Student: The target is large ribosomal subunit protein uL23 from Thermus thermophilus: MKTAYDVILAPVLSEKAYAGFAEGKYTFWVHPKATKTEIKNAVETAFKVKVVKVNTLHVRGKKKRLGRYLGKRPDRKKAIVQVAPGQKIEALEGLI

The starting antibody Fv is: VH: QVQLVQSGAEVKKPGSSVKVSCKASGYRLIVYRLHWVRQAPGQGLEWMGEIFLLLDATDYNQRFKGRVTITADESTSTAYMELSSLRSEDTAVYYCARLVEEYDPETSIWGQGTLVTVSS VL: DIVMTQTPLSLSVTPGQPASISCRSSQSLDPNSYNNNLHWYLQKPGQSPQLLIYEVSNRASGVPDRFSGSGSGTDFTLKISRVEAEDVGVYYCMQSLQSPYTFGQGTKLEIK

The two are predicted to dock like this:
């Protein structure tokens, strides 16, 4: 998994995520296997910003019954990305 | 309500190109990947490619060997699929769609389809 | 490309009876123990396809509980516990593990 296209799945557009824009924080759904370094590189490449911090959050998959098989929705991952002071991700700012 | 509304049917000659439009309403086009899928008469579904406008990125089925181009314009909330060097076997209904999304799986929706007929 | 093979290609079912459709992939769809790369679509006559089951076993919004999905690895199954007249159409499995995304050939369900 090497490119921003493989790492960044979608923006998170909750009220909490929007509140973070004022602090230069942007939240994304990311590939579950993406590392913090891969996320940093993906965001910097895709949006031409400097990323100073990446925090990741595990979102637990729910278990489901599959006839006689026990299945589970895959775990999901959010990343909160802090950009350098004075920078913005304009594509996300325009969504508000 | 979320909708994908496509341009009308087209009749084309072999060797020409077609550009099908797909207008999204009820959501922001930049947020979700948008796919193009076609269905030849009496046949199954064939994935053509996708666009993720947030990243200005596309991914294409290599079976089309560079004949397909997918673009989108957030300001008009419209995506486009252009297929060039048309052949009779390109006769099909072309769909734009939001396919299943692992982070928001209940938002799958398809356009109504656009019939493109390629006749010699 | 991952090849998706459905069996049977056609079903004729008496109303009220169960139906089962198999989908086999040419390679494992859960190589990292994630079970989220196999989906089922239904195309009713004259309509666009619609999502029926996502991520192997989850019913899409508005889908009746008589529909269920199961499977892992290369073998997946869609079951209808009691077929109704409104269930007619063509059922497709689709993999989203890797590009190009690919569909099975389709299974046409008809009422006897």
């Amino acid at each position: 998994m090497k490119t921003a296209y493989d790492v960044i799945l979608a923006p998170v557009l909750s009220e909490k995520a929007y509140a973070g824009f004022a602090e230069g924080k942007y939240t994304f759904w990311v590939h579950p296997k993406a590392t913090k370094t891969e996320i940093k590189n993906a965001v910097e490449t895709a949006f031409k910003v400097k990323v100073v911090k990446v925090n990741t959050l595990h979102v637990r998959g729910k278990k489901k019954r599959l006839g006689r098989y026990l299945g589970k929705r895959p775990d999901r991952k959010k990343a909160i990305v802090q950009v350098a002071p004075g920078q913005k991700i304009e594509a996300l700012e325009g969504l508000i | 309500q979320v909708q994908l509304v496509q341009s009308g049917a087209e009749v084309k000659k072999p060797g020409s190109s077609v550009k099908v439009s797909c207008k999204a309403s009820g959501y922001r086009l930049i947020v979700y990947r948008l796919h193009w899928v076609r269905q030849a008469p009496g046949q199954g579904l064939e994935w053509m490619g996708e666009i993720f406008l947030l990243l200005d990125a596309t991914d294409y089925n290599q079976r089309f060997k560079g004949r397909v181009t997918i673009t989108a314009d957030e300001s008009t909330s419209t995506a486009y699929m252009e297929l060039s060097s048309l052949r009779s076997e390109d006769t099909a209904v072309y769909y734009c769609a939001r396919l299943v999304e692992e982070y928001d799986p209940e938002t799958s929706i398809w356009g109504q389809g656009t019939l493109v007929t390629v006749s010699s | 490309d991952i090849v998706m093979t459905q069996t049977p290609l056609s079903l004729s079912v008496t109303p009220g009876q169960p139906a089962s459709i198999s989908c086999r992939s040419s390679q494992s769809l859960d190589p990292n123990s994630y079970n989220n790369n196999l989906h089922w679509y239904l195309q009713k006559p004259g309509q666009s396809p619609q999502l029926l089951i996502y991520e192997v076993s989850n019913r899409a919004s508005g889908v009746p509980d008589r529909f269920s999905g199961s499977g892992s690895g290369t073998d997946f199954t869609l079951k209808i516990s009691r077929v109704e007249a409104e269930d007619v159409g063509v059922y497709y499995c689709m993999q989203s593990l890797q590009s190009p995304y690919t569909f099975g050939q389709g299974t046409k369900l008809e009422i006897k």

All structures and binding changes here are computed predictions, not measurements.

Numbering each chain sequentially, with target residues unprefixed, does H:F52W favour binding or disfavour it?

Tutor: H:Phe52, in CDR-H2, rests on Tyr5 and Leu9. Neither, the prediction suggests. Tryptophan also reaches Ile8 and Ala10, but H:Arg33 trades hydrogen bonds to Tyr5 and Ile8 for bonding to Leu9, perhaps cancelling the gain. The starting design remains our reference.

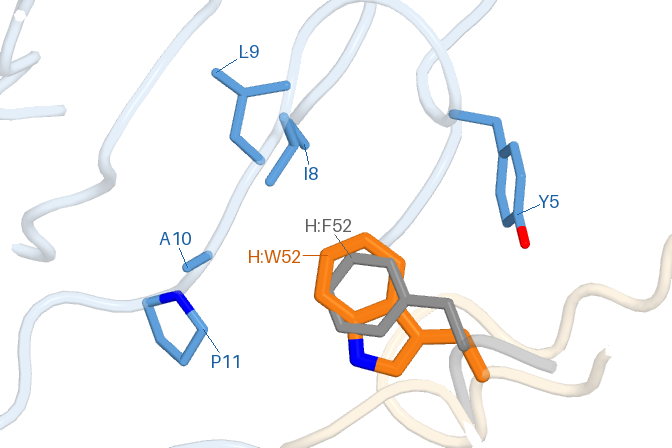
H:F52W beside Tyr5, Ile8, Leu9 and Ala10, with the old side chain gray, the new orange and target residues blue. Each close-up shows one of several predicted models, with close polar atoms joined by dashes; only those that persist from model to model count as bonds in the text.

Student: What's H:R28W+H:P105W+L:Y54W likely to do to binding?

Tutor: H:Arg28 lies against Leu95, while H:Pro105 and framework L:Tyr54 graze Arg73. Likely nothing. H:Trp28 adds Leu13 and the other tryptophans cover Arg73, but the antibody shifts and loses contacts elsewhere, so bulk seems only to redistribute packing.

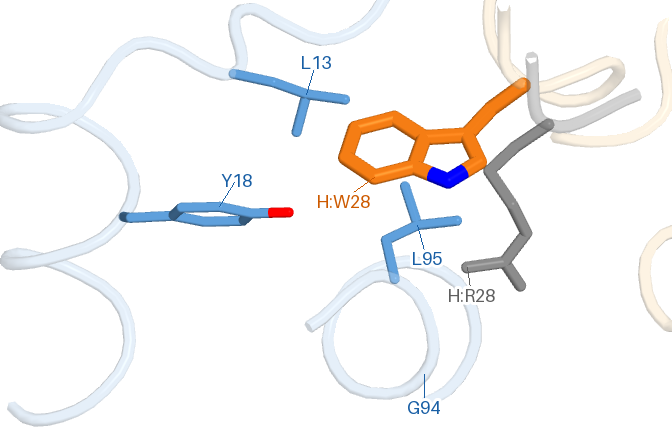
H:R28W beside Leu13 and Leu95.

Student: Does the H:E102Y candidate bind more tightly than the reference?

Tutor: H:Glu102, in CDR-H3, only brushes Leu9, Pro32, Arg73 and Arg76. Yes, more tightly in the prediction, making this the reference. Tyrosine packs against Leu9, Pro32 and Arg76 and hydrogen-bonds to Asp75's backbone. Its ring probably buries nonpolar surface that a carboxylate suits poorly.

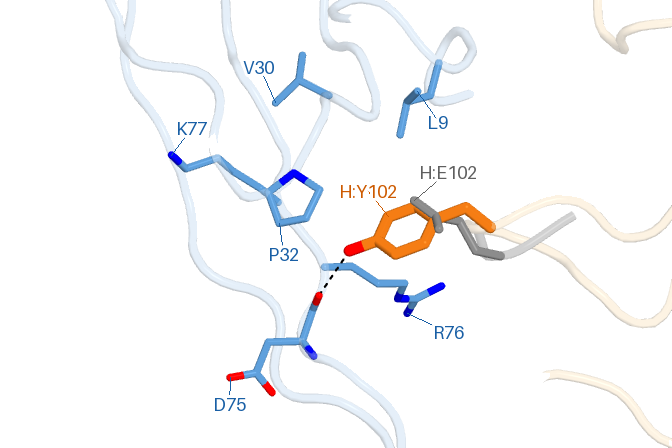
H:E102Y among Leu9, Pro32, Asp75 and Arg76.

Student: Does H:Y102M, replacing that ring, favour binding or disfavour it?

Tutor: Neither, as modelled. Methionine keeps the Leu9 contact, and its backbone bonds to Arg76. A sizeable hydrophobic side chain may be enough here.

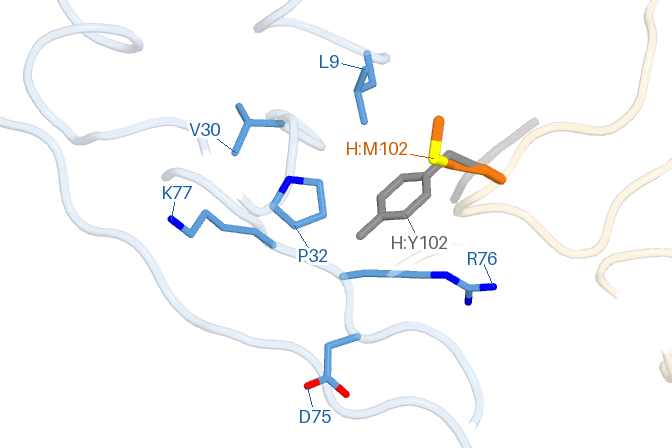
H:Y102M among Leu9, Pro32 and Arg76.

Student: What's H:I30K+H:V31A+L:N35L likely to do?

Tutor: In CDR-H1, H:Ile30 skims Ala91 and Leu95, and H:Val31 touches Pro11, Leu13 and Leu95. L:Asn35, in CDR-L1, has no steady partner. Likely enhance binding, and all three edits carry forward. H:Lys30 lies along Ala91 and Leu95, H:Ala31 keeps only Pro11, and L:Leu35 covers Pro32 and Pro74. Alanine may let its loop settle while leucine buries proline rings, though no edit is isolated.

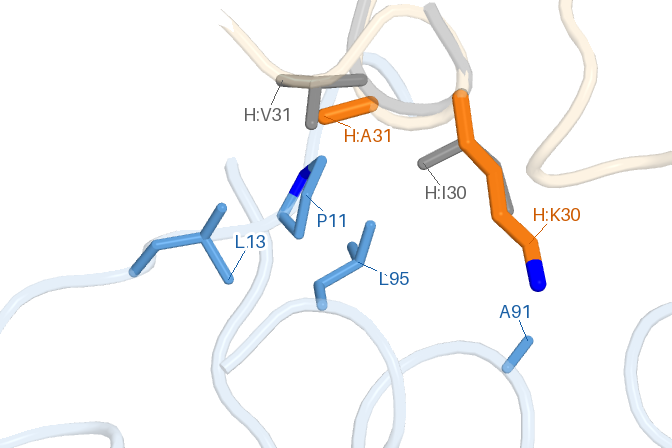
H:I30K+H:V31A near Pro11, Leu13, Ala91 and Leu95.

Student: Does H:A31I+H:A57G+L:L35N bind more tightly than this new reference?

Tutor: H:Ala31 touches Pro11, H:Ala57 touches Tyr5, and L:Leu35 spans Pro32 and Pro74. No, less tightly, by prediction. Isoleucine regains Leu13 and Leu95, but glycine nearly releases Tyr5 and asparagine loses Pro74. Either lost packing or crowding in CDR-H1 could be responsible.

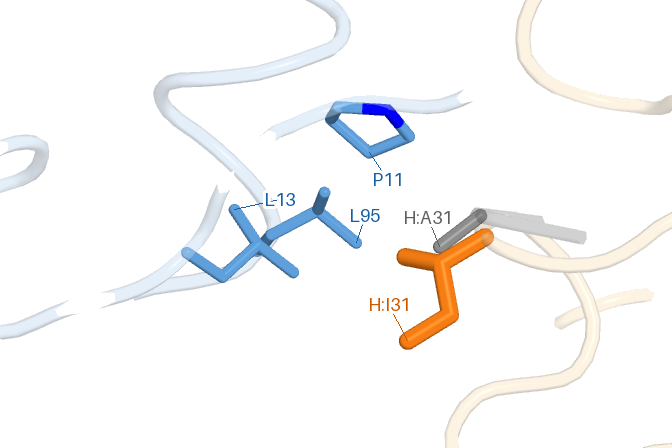
H:A31I near Pro11, Leu13 and Leu95.

Student: Does H:A57I+H:Y103W+L:Y54D favour binding or disfavour it?

Tutor: H:Ala57 meets Tyr5, H:Tyr103 sits on Leu9, Ala10 and Trp29, and L:Tyr54 hydrogen-bonds to Arg73. Neither is predicted. Both larger residues keep the same packing partners, and aspartate forms a salt bridge with Arg73. These look like equivalent exchanges.

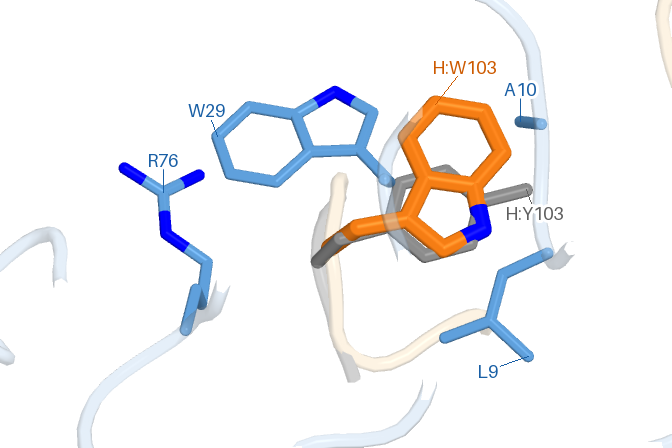
H:Y103W beside Leu9, Ala10, Trp29 and Arg76.

Student: What's L:P31W+L:L35I+L:E55Y likely to do?

Tutor: L:Pro31 has no lasting contact, L:Leu35 covers Pro32 and Pro74, and L:Glu55 touches Pro74 and pairs with Arg76. Likely nothing. Tryptophan gains His31 and Pro32, while isoleucine gives up Pro32 and tyrosine forfeits the salt bridge, plausibly an even trade.

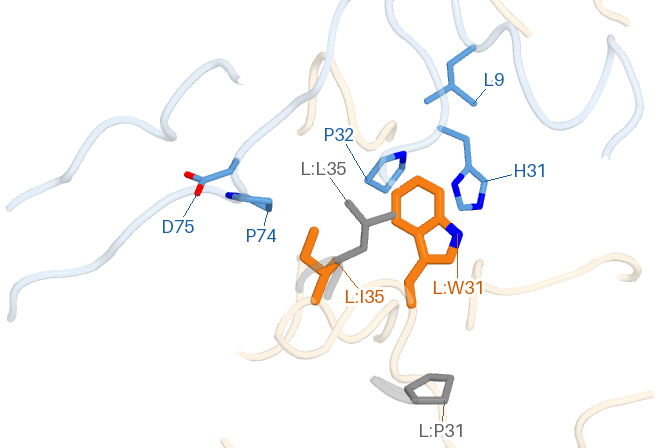
L:P31W+L:L35I near His31, Pro32 and Pro74.

Student: Does L:N32D+L:N36L+L:V56I bind more tightly than the reference?

Tutor: L:Asn32 grazes Lys33, L:Asn36 grazes Lys72, and L:Val56 has no regular partner. No, about as tightly, as computed. Aspartate hydrogen-bonds to His31 and meets Lys33, leucine reaches Pro74, and isoleucine stays uninvolved. The contacts don't explain why nothing is gained.

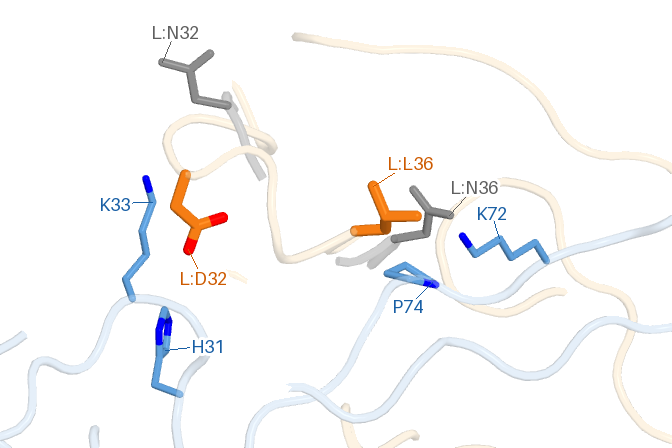
L:N32D+L:N36L near His31, Lys33, Lys72 and Pro74.

Student: Does H:L55V+H:Y102S+L:Y54D favour binding or disfavour it?

Tutor: H:Leu55 contacts Tyr5, Ile8 and Phe47, H:Tyr102 covers Leu9, Pro32 and Arg76, and L:Tyr54 bonds to Arg73. Disfavours it, the prediction says. Valine keeps its partners and adds Ala46, and aspartate pairs with Arg73, but serine hardly reaches Leu9 or Arg76. The small, polar serine is the likeliest cause, since L:Y54D is tolerated in another combination.

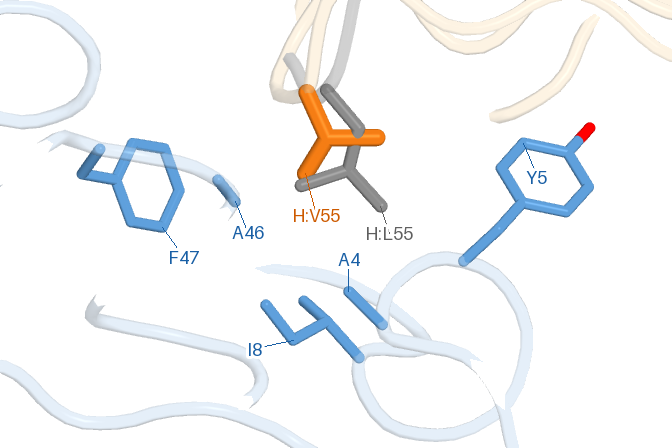
H:L55V among Tyr5, Ile8, Ala46 and Phe47.

Student: What's H:Y102I, replacing that same tyrosine alone, likely to do?

Tutor: Likely nothing. Isoleucine still covers Leu9 and Pro32, without tyrosine's hydrogen bonds to Val30 and Arg76. As with methionine, nonpolar packing appears to matter more than those bonds.

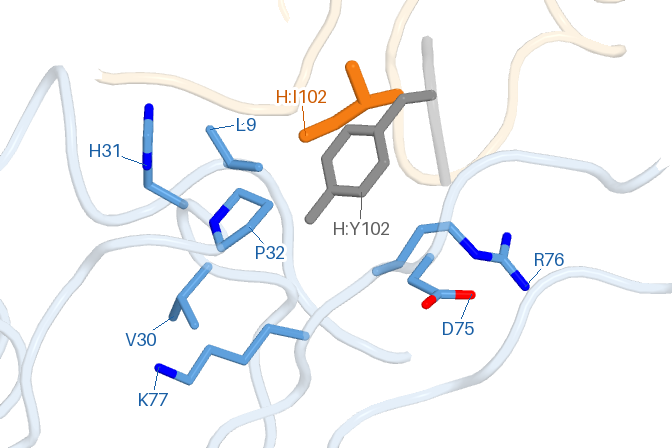
H:Y102I among Leu9, Val30, Pro32 and Arg76.

Student: Does H:V100P+L:N32D+L:Y34D bind more tightly than the reference?

Tutor: H:Val100 makes no steady contact, L:Asn32 brushes Lys33, and L:Tyr34 leans on Pro32. Yes, tighter binding is predicted, and this becomes the reference. L:Asp32 packs against Lys33 and L:Asp34 forms a salt bridge with it. H:Pro100 stays off the target but might stiffen CDR-H3. Either charge pairing or loop shape could contribute.

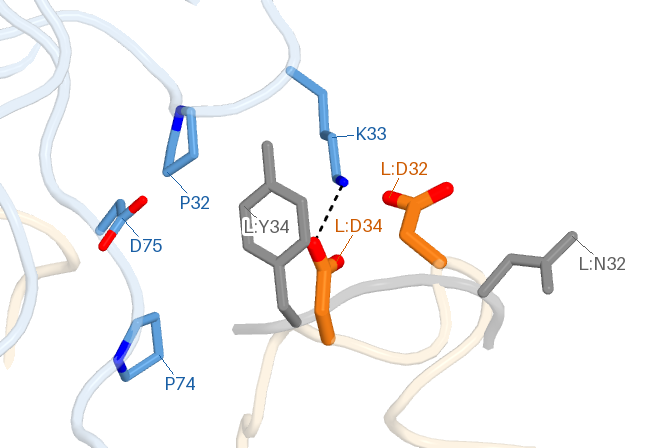
L:N32D+L:Y34D near Pro32 and Lys33.

Student: Does H:T107I+L:L35P+L:N36R favour binding or disfavour it?

Tutor: H:Thr107 has no stable partner, L:Leu35 now touches Pro32 and Lys33, and L:Asn36 skims Pro74. Neither, it seems from the prediction. Isoleucine and proline make no steady contact, but arginine covers Pro32 and Pro74 and bonds to Asp75's backbone. That may offset losing both the leucine and the Lys33 salt bridge.

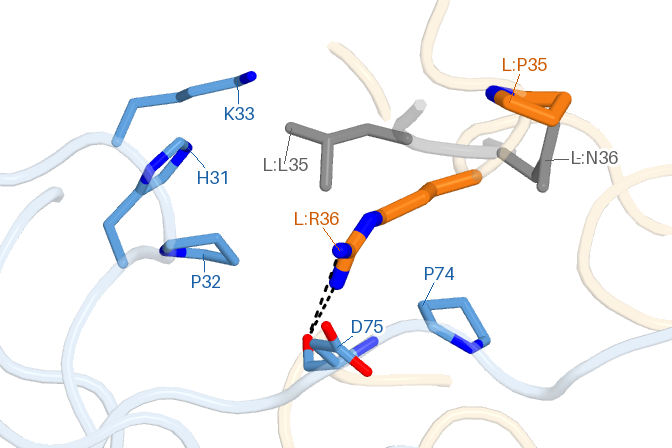
L:L35P+L:N36R near Pro32, Pro74 and Asp75.

Student: What's H:F52L likely to do?

Tutor: H:Phe52 still rests on Tyr5 and Leu9. Likely nothing. Leucine scarcely reaches them, while H:Arg33 gains packing against Tyr5. With tryptophan also neutral, this position seems tolerant of hydrophobic residues of different sizes.

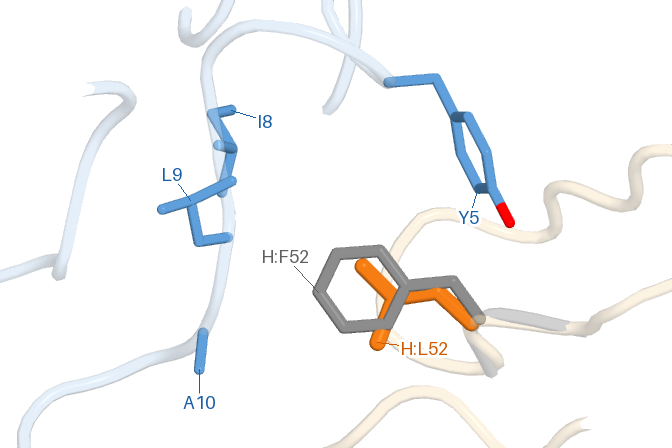
H:F52L beside Tyr5, Ile8 and Leu9.

Student: Does H:Y32L+H:L34I+L:D34F bind more tightly than the reference?

Tutor: H:Tyr32 touches Ala10, H:Leu34 has no steady target contact, and L:Asp34 pairs with Lys33. No, far less tightly, as modelled. Neither new heavy-chain residue engages the target, and phenylalanine swaps the salt bridge for Pro74. H:Arg28 and H:Lys30 also lose their bonds to the Leu95 and Ala91 backbone, suggesting that CDR-H1 is unseated.

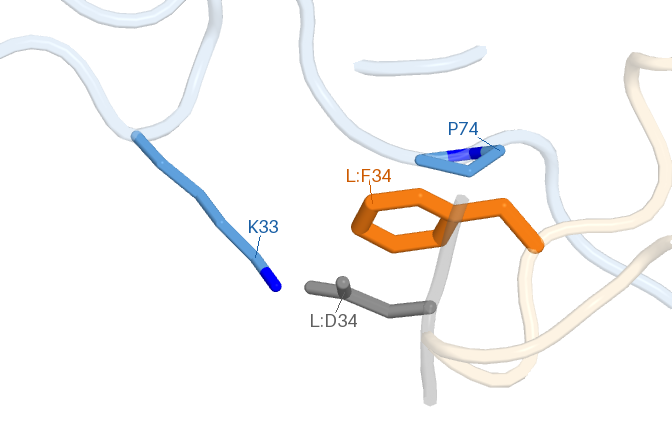
L:D34F near Lys33 and Pro74.

Student: Does H:L54F+H:Y102F+L:E55L favour binding or disfavour it?

Tutor: H:Leu54 nestles among Pro11, Phe47, Ala91 and Leu92, H:Tyr102 covers Leu9, His31 and Pro32, and L:Glu55 meets Pro74. Disfavours it, by prediction. H:Phe54 adds Ile8, Phe28 and Leu95, H:Phe102 keeps only Pro32, and L:Leu55 retains Pro74. CDR-H1 loses contacts with Ala10, Pro11 and Ala91, so H:Phe54 may crowd it, though reduced packing by H:Phe102 could matter too.

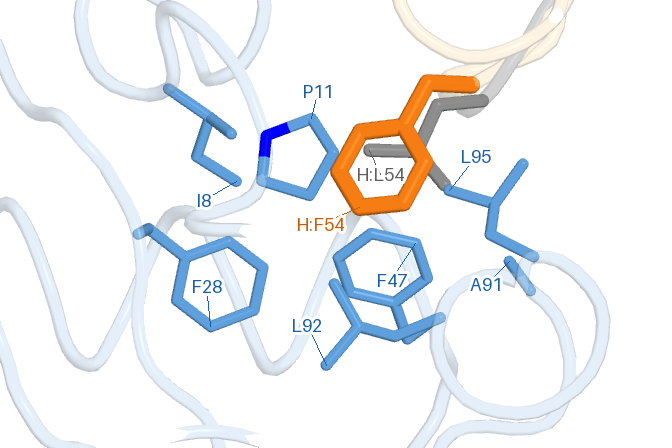
H:L54F among Pro11, Phe28, Phe47 and Leu92.

Student: What's L:S33K+L:D34Y+L:L35M likely to do?

Tutor: L:Ser33 lacks a steady partner, L:Asp34 pairs with Lys33, and L:Leu35 touches Pro32 and Lys33. Likely nothing. The new lysine grazes Arg73, tyrosine lies against Lys33 and Arg73, and methionine covers His31 and Pro32. Packing can apparently stand in for the salt bridge.

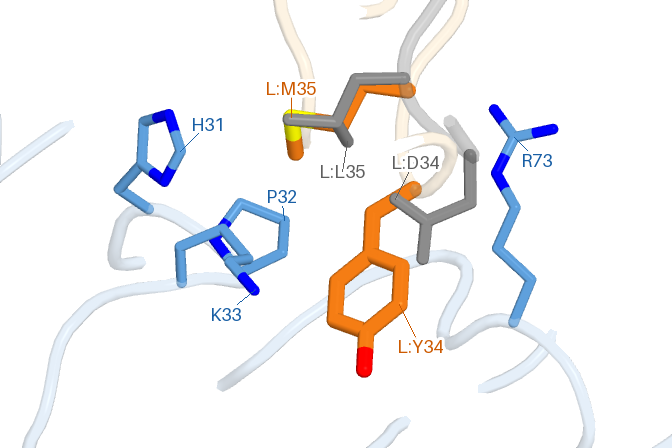
L:D34Y+L:L35M near His31, Pro32, Lys33 and Arg73.

Student: Does L:N58Y bind more tightly than the reference?

Tutor: L:Asn58, in CDR-L2, lightly touches Lys64, Leu66 and Arg73. No, it is expected to bind about as tightly. Tyrosine hydrogen-bonds to the backbone from Lys62 to Lys64 and packs against Lys62 and Arg73. Those bonds may merely replace bonds to water.

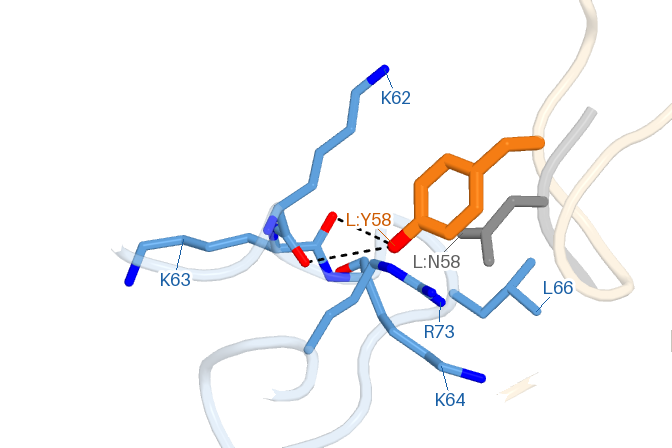
L:N58Y near Lys62, Lys63, Lys64 and Arg73.

Student: Does H:A31M+H:Y103L+L:L35E favour binding or disfavour it?

Tutor: H:Ala31 touches Pro11, H:Tyr103 covers Leu9, Ala10 and Trp29, and L:Leu35 meets Pro32 and Lys33. Strongly disfavours it, in the prediction. Methionine extends to Leu13 and Leu95, leucine loses Ala10 and the backbone bond to Arg76, and glutamate moves to Leu70. H:Lys30 also stops packing against Ala91. Crowding, the missing ring and a charge replacing nonpolar contact are all plausible causes.

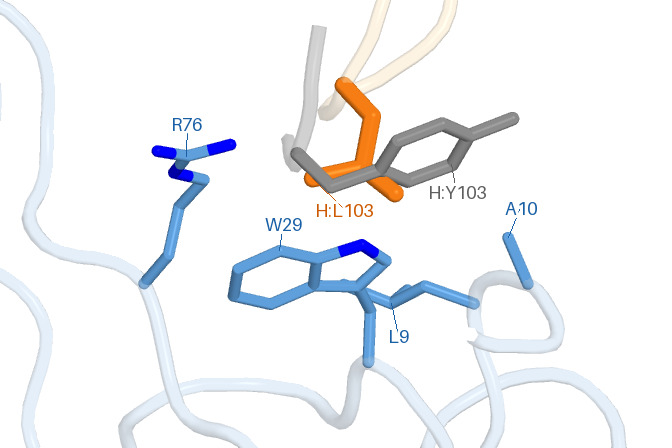
H:Y103L beside Leu9, Ala10, Trp29 and Arg76.

Student: Which design comes out best?

Tutor: The one carrying H:I30K+H:V31A+H:V100P+H:E102Y+L:N32D+L:Y34D+L:N35L, predicted to bind far better than the start, with a confidently modelled interface: VH: QVQLVQSGAEVKKPGSSVKVSCKASGYRLKAYRLHWVRQAPGQGLEWMGEIFLLLDATDYNQRFKGRVTITADESTSTAYMELSSLRSEDTAVYYCARLPEYYDPETSIWGQGTLVTVSS VL: DIVMTQTPLSLSVTPGQPASISCRSSQSLDPDSDLNNLHWYLQKPGQSPQLLIYEVSNRASGVPDRFSGSGSGTDFTLKISRVEAEDVGVYYCMQSLQSPYTFGQGTKLEIK

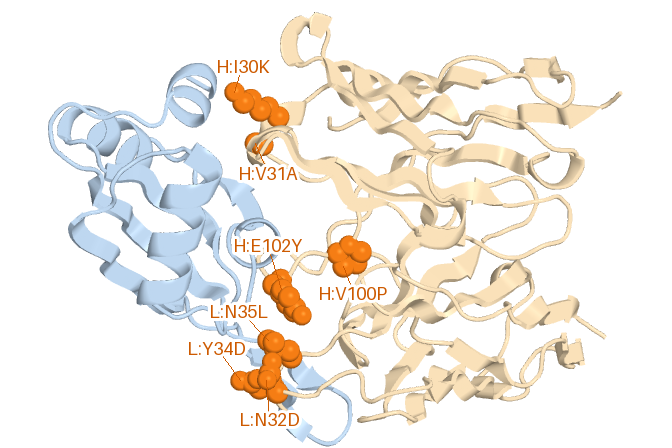
The final complex, with the target pale blue, the antibody pale orange and side chains that differ from the start as orange spheres.

Student: What does this target want from a binder?

Tutor: The predictions favour well-fitted nonpolar packing. The clearest case is heavy position 102, where tyrosine, methionine or isoleucine covers Leu9 and glutamate does worse. Beside it, aromatic H:Tyr103 lies over Ala10 and Trp29. H:Leu54 and H:Leu55 fill the hydrophobic patch around Phe47, while H:Arg33 and H:Glu50, both untested, supply hydrogen bonds around Tyr5.

Less certainly, because the edits come in groups, they favour small H:Ala31 between long H:Lys30 and aromatic H:Tyr32, along with H:Pro100. CDR-L1 does well with nonpolar contact at Pro32 and either acidic residues or packing at Lys33.

They argue against a small polar residue at heavy 102, extra bulk at heavy 31 or 54, and losing the rings at heavy 32 or 103. Additional contacts alone often bring no predicted gain, especially when they cost CDR-H1 its hold near Ala91 and Leu95.